# Fitting an antibody to a LytTR-type domain

The surface this antibody covered runs along an exposed strand, with a leucine-rich patch to one side and polar and charged residues around its rim. It belongs to an HTH LytTR-type domain-containing protein from Paenibacillus sp. 598K. All structures and binding outcomes here were computed, and none was measured.

Target: MHFLAVTLDAEGKSGIINVKVSDVTHLESDSPTMVAVHTSDRKYFVMGSIKYFTGVLEASGYEFFLSDKGTLVNLNYVIRVDTGLMILHLSNGKKTYYSRNKKDQLLSTLSLRGI

Starting antibody Fv: VH: QVQLPESGPRLVKPSETLSLTCSVSGEFGKFKFLFWTWIRQHPGKGLEWIGNIRLTGFTQYSPSLKTRLTISIDTSKNQFYLRLNSATAADTAVYYCARDSPAQHGNYLILRLMAVWGQGTTVTVSS VL: DIVMTQSPLSLPVTPGEPASISCRSSQSLDDSDGNTYLDWYLQKPGQSPQLLIYLVSNRFSGVPDRFSGSGSGTYFTLKISRVEAEDVGVYYCMQDFQLPPTFGQGTKVEIK

This is the structural model for those sequences.
């Protein structure tokens, strides 16, 4: 079990909060040096890039998927895939987009190709 | 056809742990992101969702049971498990395991749909 | 938790006649995605529950076309156009709009 050390604000003034990686629904680029960390309850911030966290989370054995350039989605929270509008529906009621060129890889990873 | 037999002790004493096993026939590890679910049916009452697990180890629990509840999986044995601590008479029920099946509705591919159920096993919590 | 309330709780039927079961939720099951998360199950005597209808009106594989579902918001109906003897059992509605999924108390359909 792993945690991310995050803050409530992008300026880092709220102190360190530990968020379980398993509670993260998706990561989203906020700026060139800041990543928004989404849970079912709220949004947090951590320094880094989506590229950096893609590697970190994959190496740590988590099931995140780079759905577009600025978004890394925890596949454990995906409950529906909209193939017309390129939308992932998450179990917390939130939605995120995936890029058209990621569709085939996403469906293959979820074992949904040919359904 | 996937079959989901439930097994475990049929009599549990109050304050002890209720432990059940769901054994999965067929291709257990083929669909990493399907949910495997525990549901129970109380005597003279309806159905209650307990919680689920994906092959990744990701779990979701009923809030009313969460503090006593552990669901786990062993892919090498094609089994997933229910453990409910501190059993009371209110835990007396028929326990089912179930598996989701993907479905398509228009442009939507649905990953959470409890389509395959086991036969159920009765657990009685009595002194 | 979303409370699901079924009516009637007992429904005696004559084979060949229509039957209708109502289900009401304590809050809307409509999502902003245009879907409504209401499913129907049948538990025949001595059997485990089986899925009949998902997303209000979609029949699951192998379910006869005499079963139909309708509704939106907080009020839903399952209809059997011509009841057959094999349709006896307990019918449950279930919401999967938010965790935990919750079931109605059941409607027992039995032959008069």

Numbering is sequential along each chain. Each mutant was built on and compared with the working design, the best one up to that point.

## 1. Heavy F33Y, F58L and Y108L

Heavy F33 lay against target E63, L75, T109 and L110, and heavy F58 against target N76 and Y77. Heavy Y108 hydrogen-bonded to target D82 and touched H89.

With these mutations, predicted binding improved greatly, and the mutant became the working design. Heavy Y33's hydroxyl allowed a hydrogen bond to target E63, heavy L58 kept the same partners, and heavy L108 settled against target R80 and D82. No single mutation could be credited.

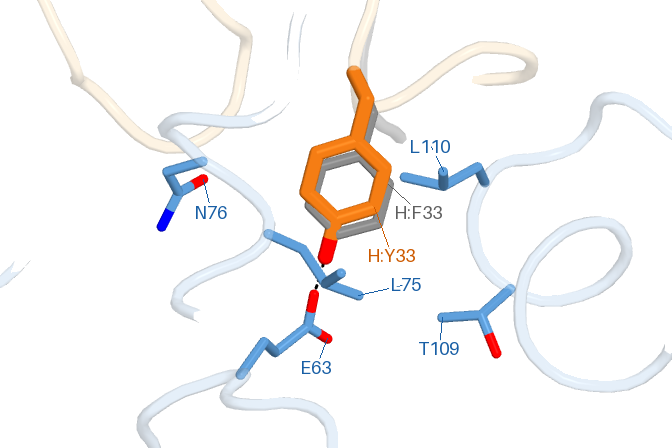
Heavy F33Y near target E63, L75 and L110, with the old side chain gray, the new one orange and target residues blue. Each close-up shows one of several predicted models, with close polar atoms joined by dashes; the text counts only contacts that most of the models share.

## 2. Heavy K32L and I110V, light Y37K

Heavy K32 formed a salt bridge with target E63. Heavy I110 and light Y37 both touched target R80, the tyrosine adding a hydrogen bond.

These mutations sent predicted binding far below the working design. The salt bridge vanished, and although heavy V110 still reached target R80, light K37 put a positive charge beside that arginine. Either electrostatic change could have hurt.

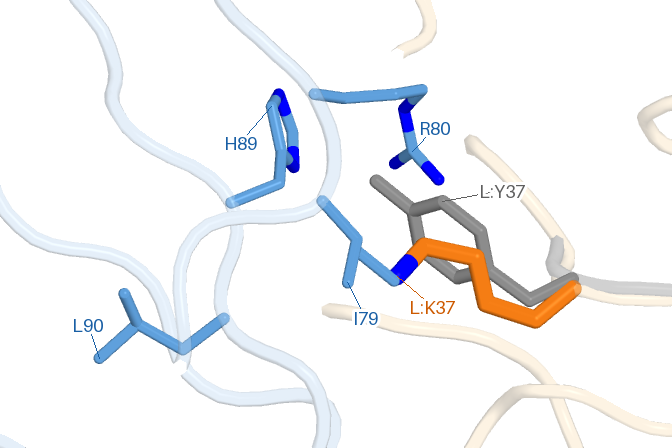
Light Y37K near target R80 and H89, with the old binder laid onto the new pose.

## 3. Heavy L58F

Heavy L58 rested against target N76 and Y77.

The predicted effect of restoring phenylalanine was positive, and it was carried forward. The partners were unchanged, but a broad ring probably covered them better than a branched side chain. Mutant 1 had apparently gained despite its leucine here.

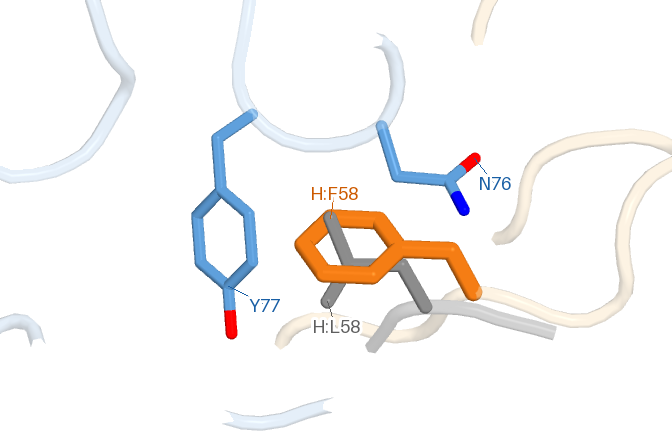
Heavy L58F beside target N76 and Y77.

## 4. Heavy Y33F and Q60E, light D33N

Heavy Y33 hydrogen-bonded to target E63, heavy Q60 to target S91, and light D33 to target H89.

For this trio, predicted binding improved, and all three entered the working design. Heavy F33 nestled against target E63, L75, N76 and L110, while heavy E60 only grazed the target. Light N33 touched target L85 and hydrogen-bonded to K95. The individual contributions were unclear, but the old hydrogen bonds seemed dispensable.

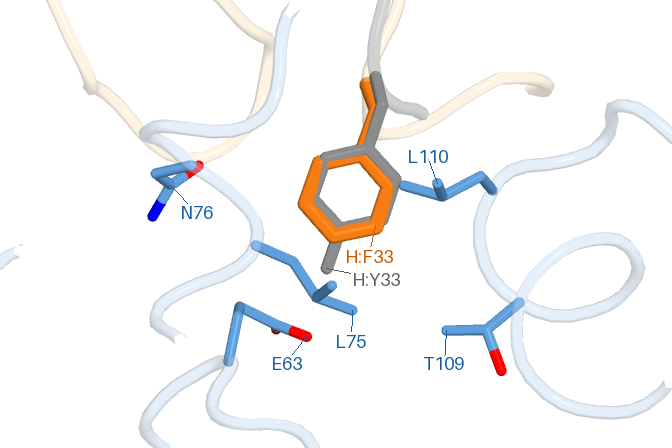
Heavy Y33F among target E63, L75, N76 and L110.

## 5. Heavy F31L

Heavy F31 leaned on target S111.

Leucine here left predicted binding about level, and the working design stood. Heavy L31 hardly reached the serine, suggesting that this contact contributed little.

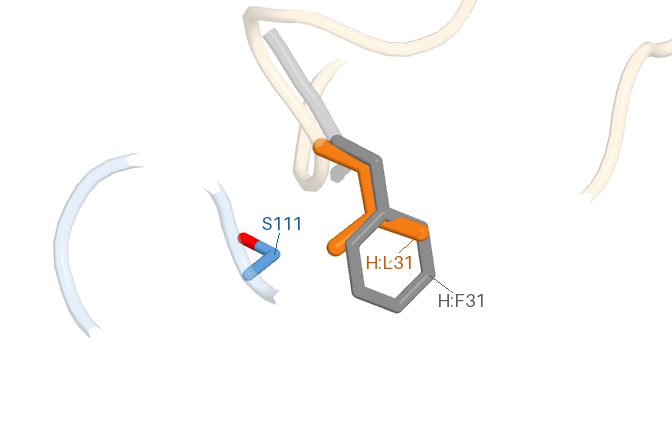
Heavy F31L next to target S111.

## 6. Heavy R54E and L111K, light Y37F

Heavy R54 hydrogen-bonded to the backbone of target L75, N76 and V78. Heavy L111 sat among target V78, I79, L110 and L112, pairing backbones with I79. Light Y37 touched target R80 and hydrogen-bonded to H89.

The predicted effect was strongly negative, and the mutant was dropped. It could not be placed reliably on the target, so explanations are tentative. Glutamate cannot donate hydrogen bonds to backbone carbonyls as arginine does, lysine would bring charge into a greasy patch, and phenylalanine lacks tyrosine's hydroxyl.

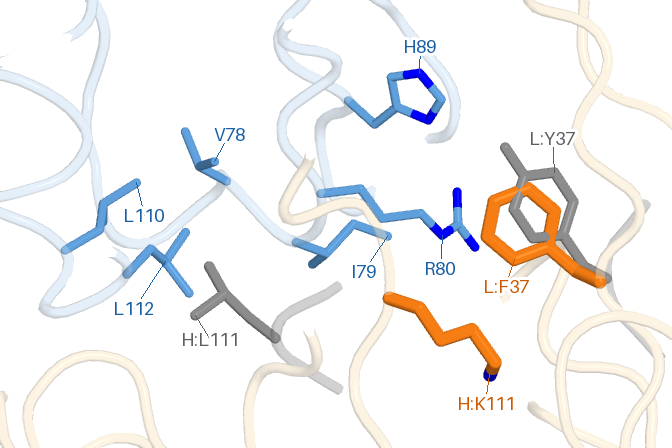
Heavy L111K and light Y37F near target V78, I79, R80 and H89, with the mutant laid onto the earlier design's pose.

## 7. Heavy F33V and L111W, light N33M

Heavy F33 and L111 both reached target L110 from their respective patches, while light N33 hydrogen-bonded to target K95.

With these three, predicted binding suffered, and none was kept. Heavy V33 retained only target L110. Heavy W111 spread toward target R80 and V81 but lost the backbone bond to I79, and light M33 made only packing contacts. Valine may have been too small and tryptophan too bulky.

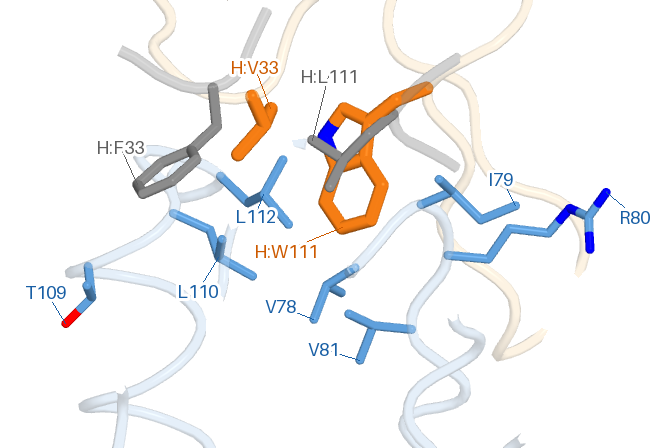
Heavy L111W and F33V with target V78, I79, R80, V81 and L110.

## 8. Heavy F58M, N107S and L109Q

Heavy F58 covered target N76 and Y77, and heavy N107 bonded through its backbone to target T83. Heavy L109 paired backbones with target V81 and touched T83, L107, L112 and I115.

This set brought predicted binding down and was discarded. Heavy M58 kept its partners, and heavy S107 added a hydrogen bond to target D82. Heavy Q109 held the backbone pairing but lost the leucine's hydrophobic contacts, a plausible cost of making this position polar.

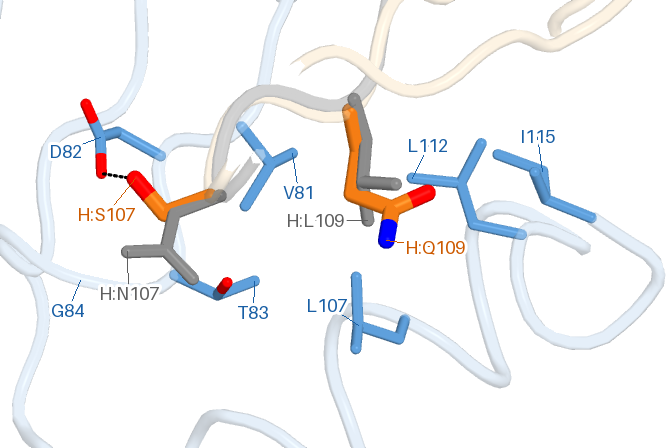
Heavy L109Q and N107S near target V81, D82, T83, L107 and L112.

## 9. Heavy F58L and R112L, light Y37E

Heavy F58 touched target N76 and Y77. Heavy R112 lay along target I79, close to the like-charged R80, and light Y37 spanned target R80 and H89.

The predicted effect was sharply negative, so the working design stayed. Light E37 gained a salt bridge to target R80 but gave up H89. Heavy L112 still touched target I79, while heavy L58 lost target Y77. Better charge matching apparently could not make up for the other changes, including the loss of two rings.

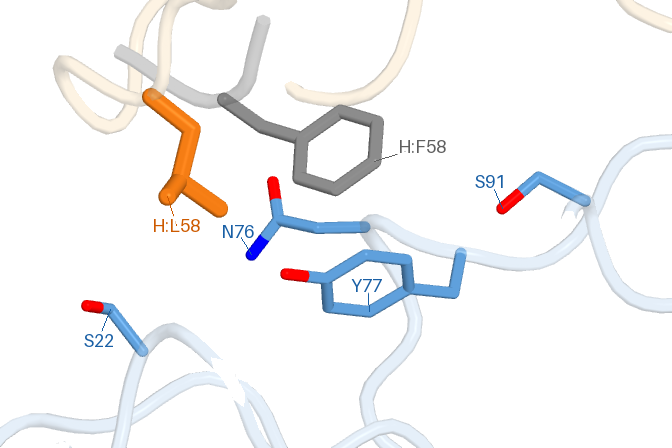
Heavy F58L with target N76 and Y77.

## 10. Heavy L109M

Heavy L109 filled the space beside target T83, L107, L112 and I115.

With methionine, predicted binding was essentially unaffected, and leucine was retained. Heavy M109 reproduced those contacts and the backbone bond to target V81, so this site seemed to accept either hydrophobic shape.

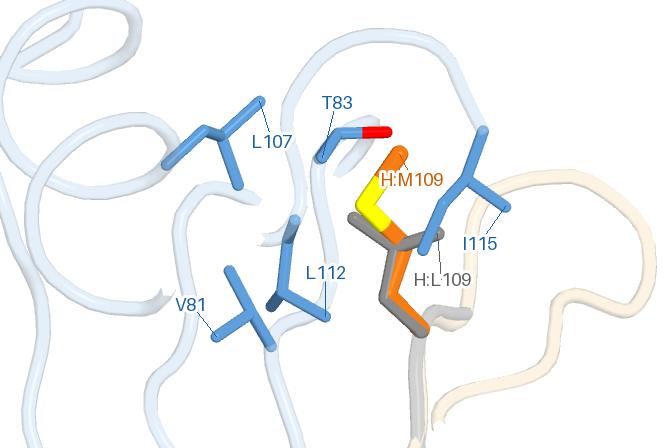
Heavy L109M among target V81, T83, L107, L112 and I115.

## 11. Heavy I110G

Heavy I110 pressed against target R80.

Glycine here took predicted binding down and was not adopted. It only brushed target I79 and R80, and a new salt bridge from light D96 to that arginine did not compensate. Isoleucine probably supplied useful packing, and may also have stiffened the loop.

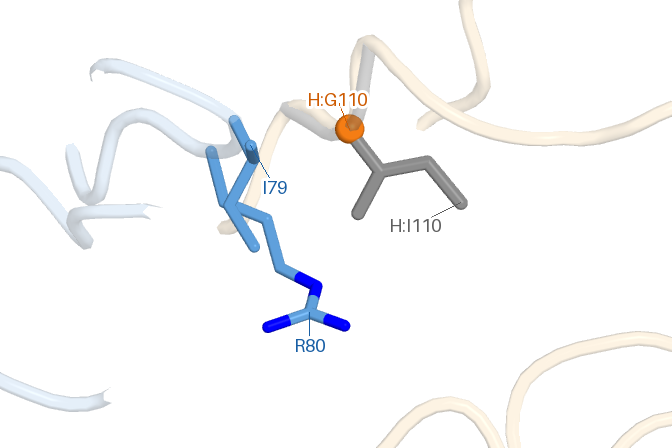
Heavy I110G beside target I79 and R80.

## 12. Heavy I110L and R112L, light D96N

Heavy I110 touched target R80, heavy R112 touched target I79, and light D96 bonded through its backbone to target R80.

The predicted effect was negative, leaving the working design in place. All those contacts survived, so they did not explain the decline. Elsewhere, heavy L111 lost touch with target L110 and light D31 lost its salt bridge to target K95, hinting at a subtle shift.

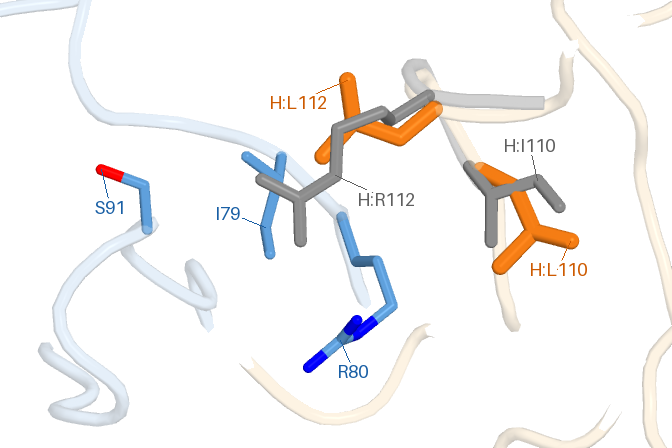
Heavy R112L and I110L near target I79 and R80.

## 13. Heavy N107S and R112I, light P101Y

Heavy N107 met target T83 and G84, and heavy R112 lay against target I79. Light P101 had no consistent target contact.

With this combination, predicted binding suffered badly, and it was set aside. Heavy S107 again bonded to target D82, and light Y101 just reached target S91. Heavy I112 and the unchanged heavy F35 both came away from target I79, suggesting disturbed packing around the strand.

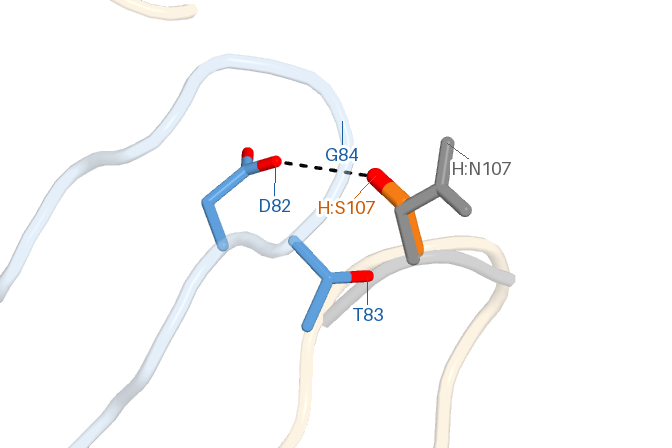
Heavy N107S beside target D82, T83 and G84.

## 14. Heavy L111P, light S32D and Y37A

Heavy L111 paired backbones with target I79 amid hydrophobic neighbors. Light S32 skimmed target K95, and light Y37 contacted target R80 and H89.

These mutations left predicted binding far down and were not kept. Proline has no backbone NH to donate, and heavy P111 lost the bond to target I79 along with contact to V78 and L110. Light A37 scarcely reached target R80, while light D32 changed little. Lost pairing and lost packing probably both counted.

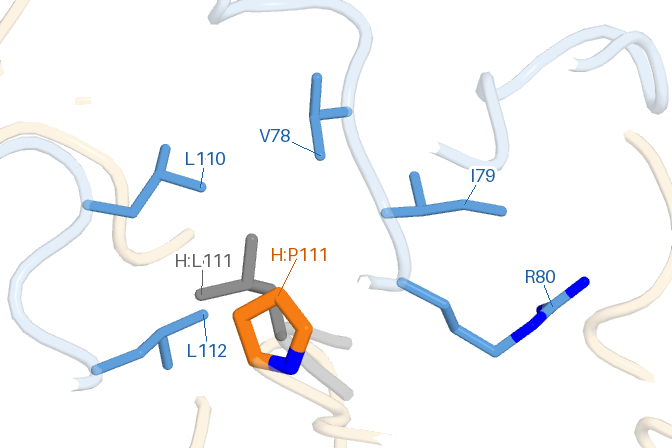
Heavy L111P with target V78, I79, L110 and L112.

## What this target wants

The best design was mutant 4, predicted to bind far better than the start, with a confidently modelled interface. Its net mutations were heavy Q60E, heavy Y108L and light D33N, none of them tested alone.

Final design: VH: QVQLPESGPRLVKPSETLSLTCSVSGEFGKFKFLFWTWIRQHPGKGLEWIGNIRLTGFTEYSPSLKTRLTISIDTSKNQFYLRLNSATAADTAVYYCARDSPAQHGNLLILRLMAVWGQGTTVTVSS VL: DIVMTQSPLSLPVTPGEPASISCRSSQSLDDSNGNTYLDWYLQKPGQSPQLLIYLVSNRFSGVPDRFSGSGSGTYFTLKISRVEAEDVGVYYCMQDFQLPPTFGQGTKVEIK

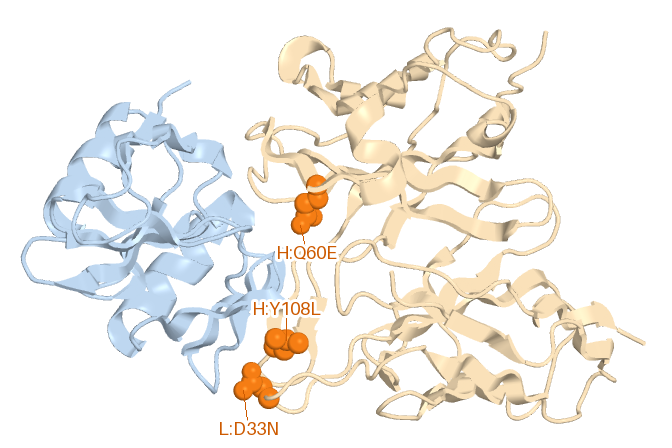
The whole final complex, with the target pale blue, the binder pale orange and side chains that differ from the start as orange spheres.

The predictions favor a heavy CDR3 whose backbone pairs with target I79, V81 and T83, with medium-sized hydrophobic side chains facing the leucine-rich patch. That means leucine at heavy 111 and leucine or methionine at heavy 109. Isoleucine at heavy 110 and leucine at heavy 108 sat against target R80.

Around this core, they favor rings: phenylalanine at heavy 58 over target N76 and Y77, an aromatic at heavy 33, and tyrosine at light 37 between target R80 and H89. Heavy K32 for target E63, heavy R54 for the target backbone, and heavy R112 along target I79 also look worth keeping. Apart from heavy 58, however, these positions were only changed alongside others.

The predictions argue against glycine at heavy 110 and, less directly, against polar side chains at heavy 109 and charge, bulk or proline at heavy 111. They also caution against trading light Y37 for a salt bridge, since every mutant that replaced this tyrosine was predicted to bind far worse.